Target, antirestriction protein KlcA from Escherichia coli: MNTQDQPVTASLVAEAQRLDFLPTYFGPRLMMRGEALVYAWLRRLCERYNGAYWHYYTLSDGGFYLAPDLAERLEIEVDGNGFRGELSADAAGIVATLFALGQLAAEIAGTDAADALIDRYHFLRGFAAGHPEAAAIYRAID

Starting antibody Fv (chains numbered sequentially; H: marks heavy, L: light, and target residues are unprefixed): VH: QVQLVQSGAEVKKPGASVKVSCKASGYTFTDYTMNWVRQAPGQGLEWMGEIRKRSGVTYYDEKFQGRVTMTRDTSISTAYMELSRLRSDDTAVYYCARSKGNWDDSFDYWGQGTTVTVSS VL: DIQMTQSPSFLSASVGDRVTITCRASQSVLNEVAWYQQKPEKAPKRLIYKASTLQSGVPSRFSGSGSGTEFTLTISSLQPEDFATYYCQQGFEPPFTFGQGTKLEIK

All structures and changes in binding were computed predictions, not measurements.

## Variant 1

Carrying L:Leu30Asn and L:Pro94Val, the binder was predicted to bind better than the starting design, and it became the template. In CDR-L1, L:Leu30 had lacked a stable partner, whereas asparagine grazed Gln103. In CDR-L3, valine rested against Arg43 as proline had. H:Tyr59 also came against Arg43 and hydrogen-bonded to the Tyr49 backbone. These modest local changes did not reveal which swap mattered.

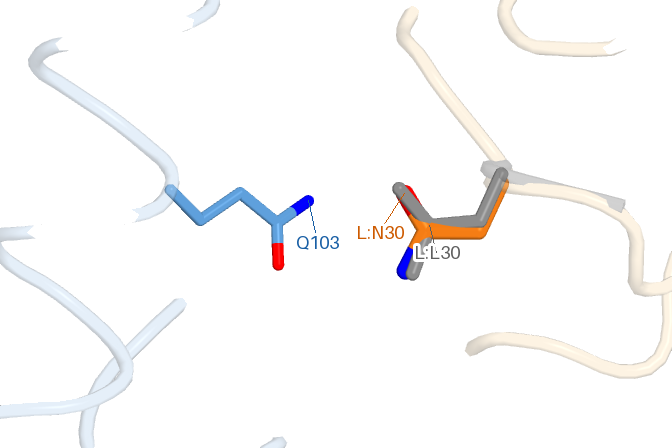
L:Leu30Asn near Gln103, with the old binder overlaid on the new pose, the old side chain gray, the new one orange and the target blue. Dashes in these pictures mark polar contacts in a single prediction; some don't hold up in repeat predictions, and the text doesn't count them.

## Variant 2

Introduced into the template, L:Glu93Met greatly boosted predicted binding and was carried forward. This CDR-L3 glutamate had formed a salt bridge with Arg33; methionine instead settled against Ala40 on a target helix. Alanine's small side chain leaves room for a nonpolar neighbor, and covering it was probably worth more than the ion pair, since charged groups pay a price for shedding water.

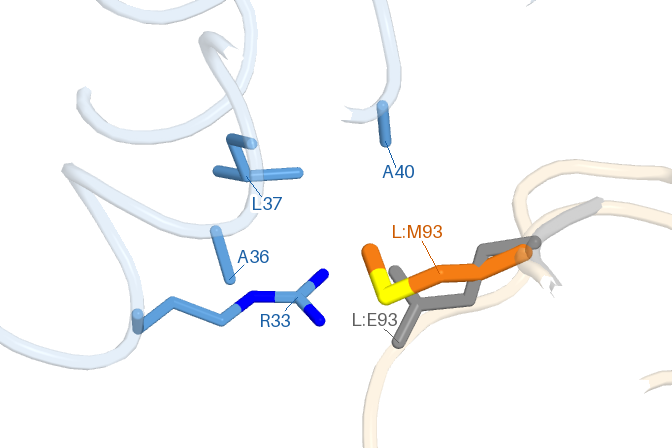
L:Glu93Met with target residues Arg33, Ala36, Leu37 and Ala40.

## Variant 3

With H:Ser55Trp and H:Trp103Lys, the binder was about unchanged in modelled binding, so the template stayed. In CDR-H2, the new tryptophan traded serine's side-chain hydrogen bonds to Glu47 for packing there. In CDR-H3, H:Trp103 had lain against Trp41, Arg44, Leu45, Val78 and Asp79, while lysine reached only Asp79. The swaps may have offset each other, or that broad aromatic contact mattered less than it appeared to.

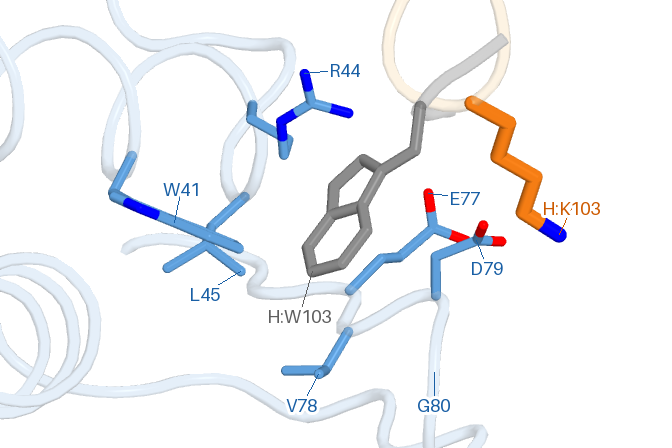
H:Trp103Lys with target residues Trp41, Arg44, Leu45, Val78 and Asp79.

## Variant 4

Together, H:Arg54Glu and H:Asn102Tyr seemed to diminish predicted affinity. In CDR-H2, H:Arg54 had formed a salt bridge with Glu77; glutamate lost it and put a negative charge beside Glu47. In CDR-H3, tyrosine gained packing against Glu47 and Glu77 and a hydrogen bond to the latter. Charge reversal at an acidic patch was a plausible cause, though it was not isolated.

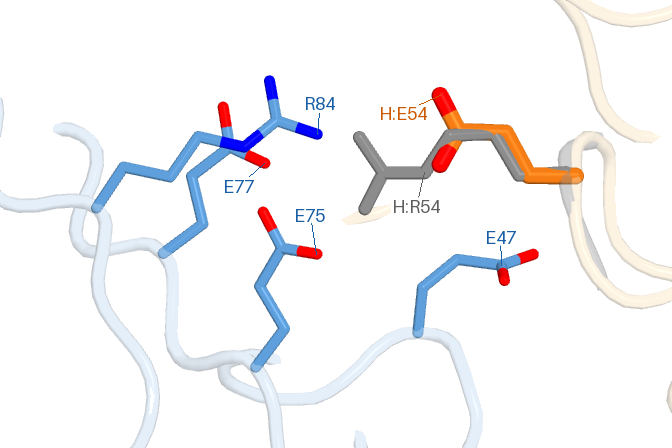
H:Arg54Glu with target residues Glu47, Glu75, Glu77 and Arg84.

## Variant 5

The H:Asp105Gln and L:Gly91Tyr variant gave no real gain or loss in computed binding and was set aside. In CDR-H3, the salt bridge from H:Asp105 to Arg43 became a hydrogen bond. L:Gly91 had brushed Arg44, and tyrosine found no lasting contact. A neutral polar partner for Arg43 appeared tolerable, at least in this combination.

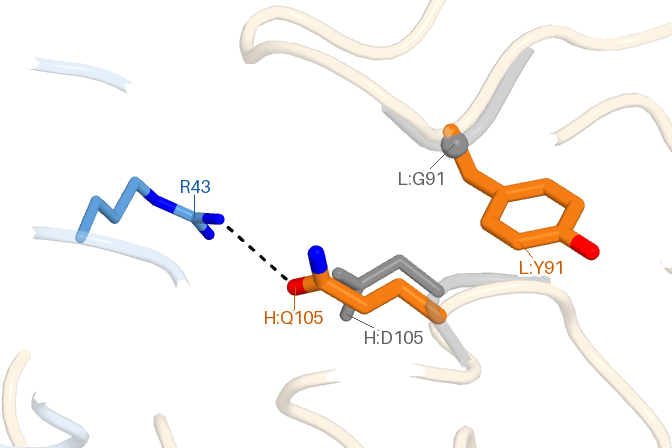
H:Asp105Gln and L:Gly91Tyr with target residue Arg43.

## Variant 6

The predicted outcome for H:Ser55Gln, compared with the template, was a loss of binding strength. Serine had hydrogen-bonded to both the side chain and backbone of Glu47. Glutamine kept the bond from its own backbone but turned its side-chain bonding to Arg48, and neighboring H:Lys53 lost its backbone bond to Glu47. The short hydroxyl side chain probably fitted this close approach better.

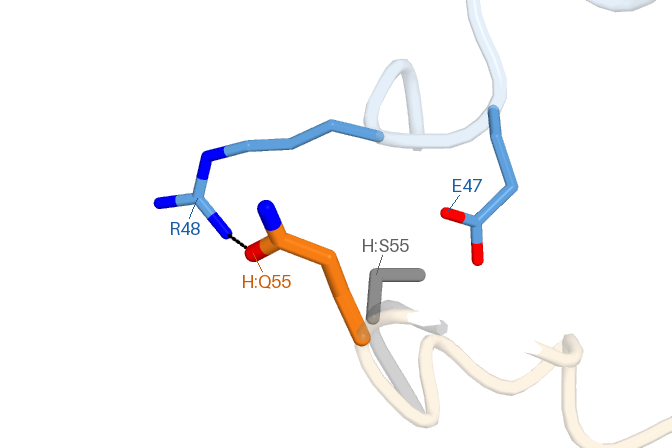
H:Ser55Gln with target residues Glu47 and Arg48.

## Variant 7

Carrying H:Ser55Arg and L:Gln27Trp, the binder was expected to bind worse than the template. Arginine reached Glu75 for a salt bridge but gave up serine's side-chain bonds to Glu47. In CDR-L1, tryptophan still leaned on Arg33, without glutamine's hydrogen bond. Either loss of hydrogen bonding could have outweighed the new ion pair.

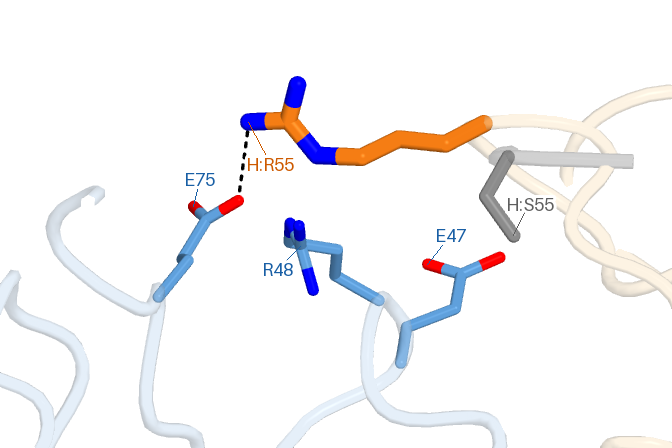
H:Ser55Arg with target residues Glu47, Arg48 and Glu75.

## Variant 8

Swapped into the template, H:Arg52Lys and H:Val57Gly did not appreciably alter predicted binding and were not adopted. Within CDR-H2, lysine lost arginine's packing against Arg43 but stayed near its like charge, and bonded to the backbone of Glu47 and Tyr49 rather than Cys46 and Glu47. Glycine surrendered most of valine's contact with Arg48 and Asn50. A new backbone bond from H:Thr58 to Asn50 may have compensated.

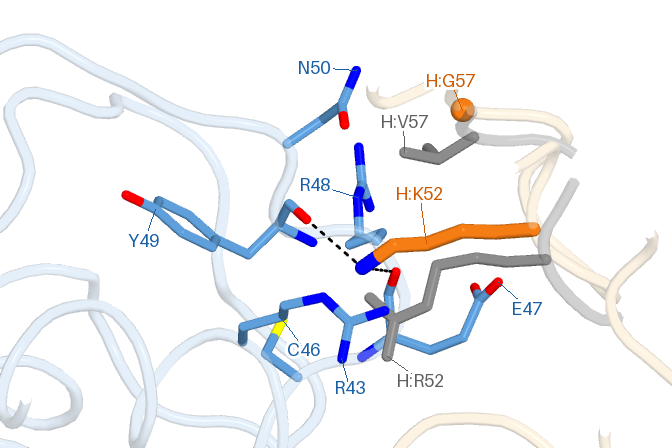
H:Arg52Lys and H:Val57Gly with target residues Arg43 and Cys46 through Asn50.

## Variant 9

With H:Arg54Glu and L:Phe92Tyr, the binder was severely impaired in predicted binding relative to the template. It could not be placed reliably on the target, so its new contacts were unknown. H:Arg54 had paired with Glu77, and L:Phe92 in CDR-L3 had rested on Leu37 and Arg44. The charge reversal, shared with variant 4, was again suspect, and tyrosine's extra hydroxyl may have added to the cost.

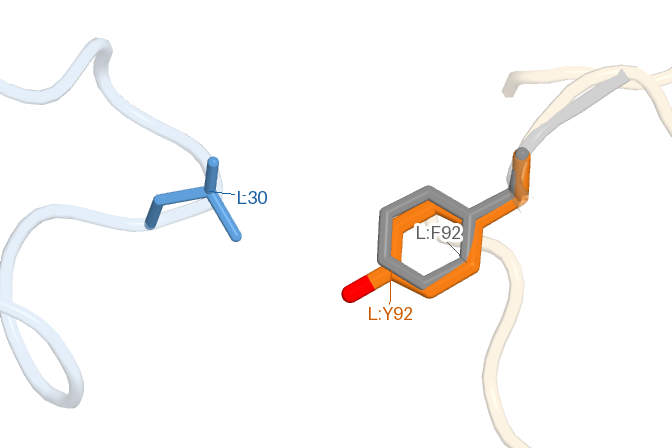
L:Phe92Tyr with target residue Leu30, the old binder overlaid on the new pose.

## Variant 10

H:Arg52Lys with L:Met93Phe appeared to lower modelled affinity. Lysine held on to Glu47 but lost packing against Arg43 and the bond to Cys46. Phenylalanine covered Ala36 as well as Ala40, while H:Ser55 lost a hydrogen bond to Glu47. Since the lysine had been tolerated in variant 8, the rigid ring was the likelier problem.

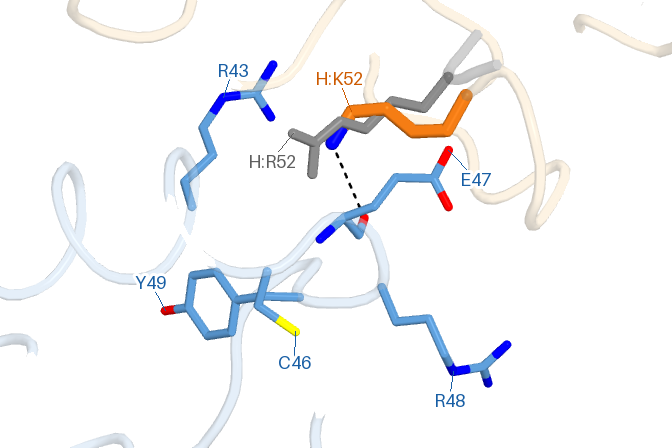
H:Arg52Lys with target residues Arg43, Cys46, Glu47 and Tyr49.

## Variant 11

The H:Arg52Trp and L:Asn30His variant was dropped, as it was predicted to bind far worse. No trustworthy arrangement of the complex emerged. H:Arg52 had bonded to the backbone of Cys46 and Glu47, and L:Asn30 to Gln103. A bulky indole may not have fitted where slender arginine and lysine did, but there were no contacts to confirm this or to separate the swaps.

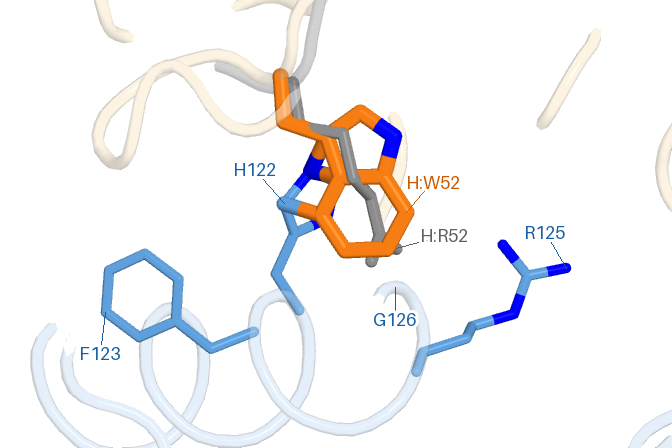
H:Arg52Trp with target residues His122, Phe123, Arg125 and Gly126, the old binder overlaid on the new pose.

## Variant 12

For H:Arg54Asp with L:Asn30Phe, the computed binding outcome against the template was a loss. Aspartate formed a salt bridge with Arg48 in place of arginine's with Glu77. Phenylalanine only skimmed Gln103, where asparagine had hydrogen-bonded, and L:Met93 came away from Ala40. An acid replacing H:Arg54 had again accompanied a decline, though always alongside another swap.

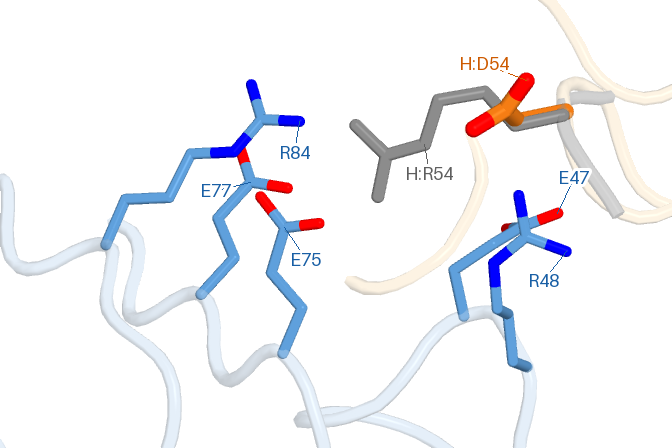
H:Arg54Asp with target residues Glu47, Arg48, Glu75, Glu77 and Arg84.

## Variant 13

Carrying H:Arg52Lys and H:Lys53Arg, the binder was predicted to bind less well than the template. H:Arg53 gained a salt bridge with Glu77 but lost the backbone bond to Glu47, and H:Lys52 lacked its predecessor's bonds to the Cys46 and Glu47 backbone. As in variant 7, an added ion pair apparently did not repay weaker hydrogen bonding around Glu47.

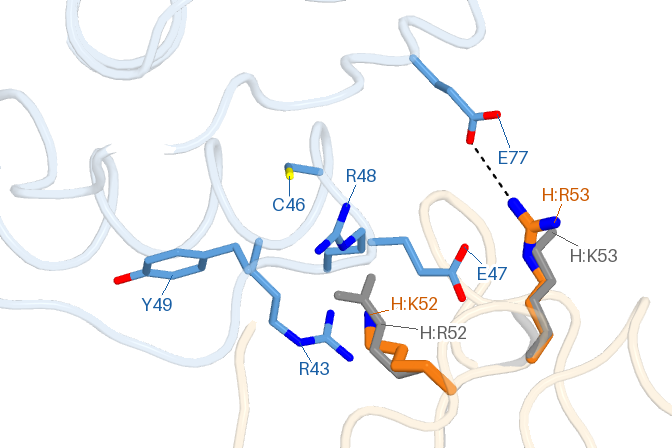
H:Arg52Lys and H:Lys53Arg with target residues Arg43, Cys46, Glu47 and Glu77.

## Variant 14

Placed in the template alone, L:Met93Trp impaired predicted binding. Tryptophan touched Tyr39 and Arg43 in addition to methionine's partner Ala40, but the binder shifted on the target. H:Lys53 lost its bond to Glu47, and H:Trp103 lost its Leu45 contact and its bond to the Arg44 backbone. The large ring probably could not be seated without disturbing the rest of the interface.

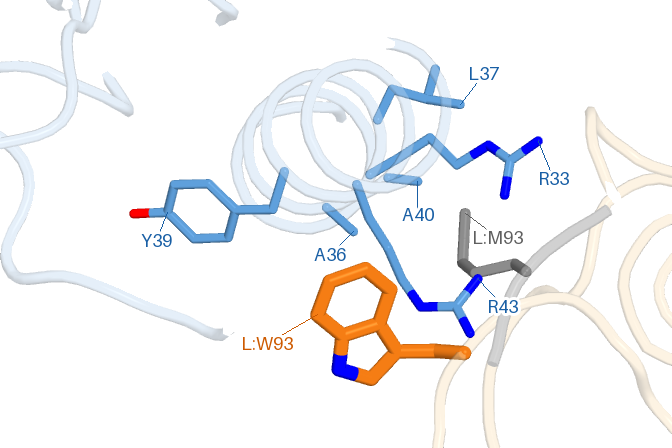
L:Met93Trp with target residues Ala36, Tyr39, Ala40 and Arg43.

## Variant 15

With H:Arg52Lys and H:Asn102Lys, the binder was improved in modelled binding and became the new template. H:Asn102 had only grazed Glu77. Lysine there formed salt bridges with Glu77 and Asp79 and hydrogen bonds with Arg44, its long, positively charged side chain apparently suiting this acidic patch. H:Lys52 kept hold of Glu47. Nearby, H:Asp105 gained a salt bridge with Arg44, and H:Trp103 exchanged Leu45 and Val78 for Ala40.

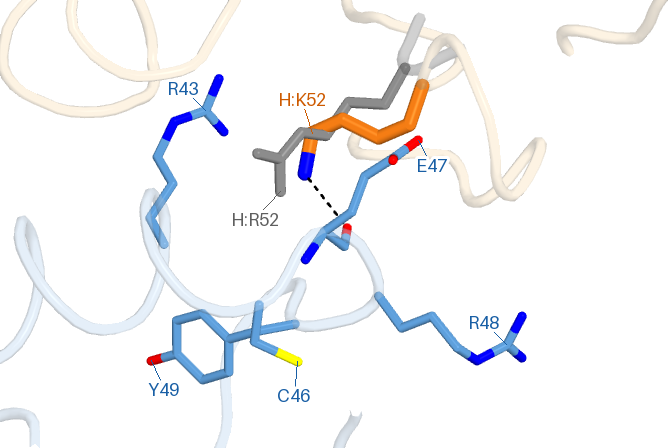
H:Arg52Lys with target residues Arg43 and Cys46 through Tyr49.

## Variant 16

The reversion H:Lys102Asn seemed to weaken predicted affinity. The salt bridges with Glu77 and Asp79 disappeared, leaving only faint contact with Arg43, Arg44 and Glu47, and H:Asp105 lost its bridge to Arg44. Because H:Lys52 remained, this variant isolated the benefit of H:Lys102 and suggested that it had driven the preceding gain.

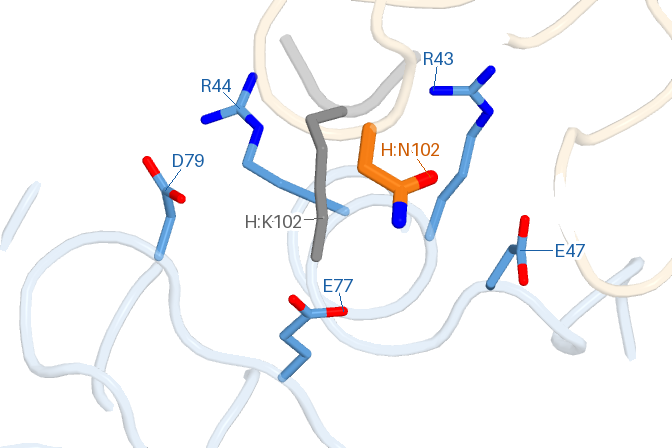
H:Lys102Asn with target residues Arg43, Arg44, Glu47, Glu77 and Asp79.

## Variant 17

The H:Ser55Phe and H:Thr58Glu variant came out about level in predicted binding, and the template stood. Phenylalanine replaced serine's side-chain hydrogen bond with packing against Glu47 and Arg48. H:Glu58 kept threonine's bond to Asn50, which came from the backbone. With variant 3, this hinted that an aromatic face could stand in for the H:Ser55 hydroxyl.

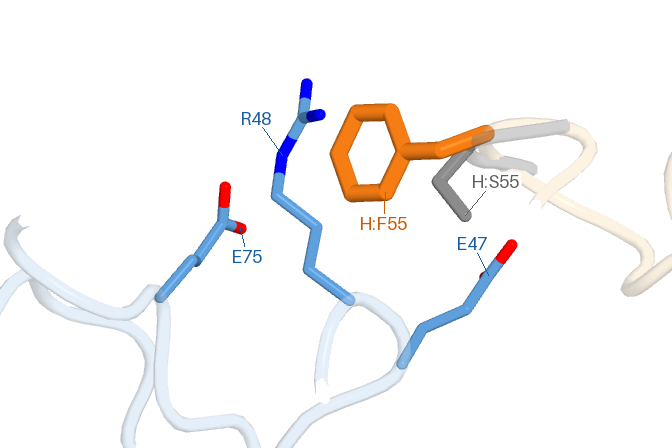
H:Ser55Phe with target residues Glu47, Arg48 and Glu75.

## Variant 18

The computed binding outcome for H:Lys53Arg with H:Lys102Pro, set against the template, was a large loss. Arginine traded a backbone bond to Glu47 for a salt bridge with it. Proline merely rested on Arg44: having neither a charge nor a backbone NH, it could not reproduce lysine's polar network. H:Val57 and H:Thr58 also let go of Asn50. Losing H:Lys102 probably contributed, but H:Lys53Arg had featured in an earlier decline too.

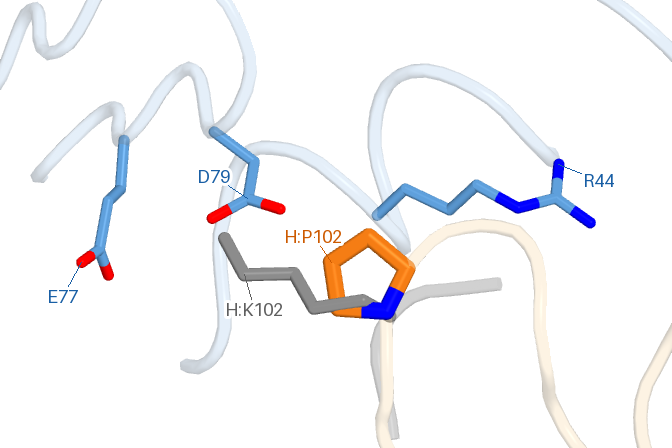
H:Lys102Pro with target residues Arg44, Glu77 and Asp79.

## Variant 19

Carrying H:Lys102Tyr and L:Gly91Asp, the binder was expected to bind far worse than the template. Its placement was too uncertain for new contacts to be read. Tyrosine removed the charge that had paired with Glu77 and Asp79, while aspartate added a charged side chain where the L:Gly91 backbone had bonded to Arg44. Either or both could have unsettled the interface.

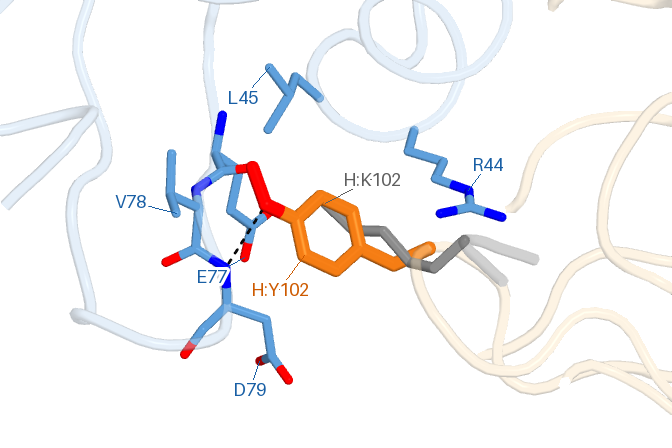
H:Lys102Tyr with target residues Arg44, Leu45, Glu77, Val78 and Asp79.

## Final design

Variant 15 was the overall best, predicted to bind far better than the start, with a confidently modelled interface. It carried H:Arg52Lys, H:Asn102Lys, L:Leu30Asn, L:Glu93Met and L:Pro94Val.

Final sequence: VH: QVQLVQSGAEVKKPGASVKVSCKASGYTFTDYTMNWVRQAPGQGLEWMGEIKKRSGVTYYDEKFQGRVTMTRDTSISTAYMELSRLRSDDTAVYYCARSKGKWDDSFDYWGQGTTVTVSS VL: DIQMTQSPSFLSASVGDRVTITCRASQSVNNEVAWYQQKPEKAPKRLIYKASTLQSGVPSRFSGSGSGTEFTLTISSLQPEDFATYYCQQGFMVPFTFGQGTKLEIK

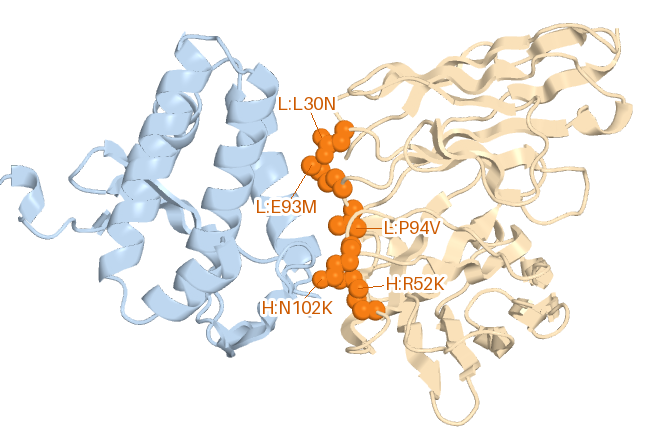
The whole final complex, with the target pale blue, the binder pale orange and side chains that differ from the start as orange spheres.

## What the predictions favored

The clearest preferences, each supported by a single swap, were methionine at L:93, flexible and nonpolar against the helix face bearing Ala36 and Ala40, and lysine at H:102, reaching acidic Glu77 and Asp79.

Around Glu47, the predictions favored a hydrogen-bonded CDR-H2, with arginine or lysine at H:52, lysine at H:53 and serine at H:55, where aromatics also appeared tolerable. Arginine at H:54 complemented Glu47, Glu75 and Glu77. Much of this rested on paired swaps. In the final model, H:Glu50 and H:Asp105 met the basic patch of Arg43 and Arg44, H:Trp103, L:Phe92 and L:Phe96 lay along the helix, and L:Ser28 and L:Asn30 bonded to Arg33, although none of these was tested alone.

The predictions argued against glutamate or large rings at L:93, glutamine at H:55 and uncharged replacements for H:Lys102. Less directly, they disfavored acids at H:54, tryptophan at H:52, and new salt bridges bought at the cost of hydrogen bonds to Glu47.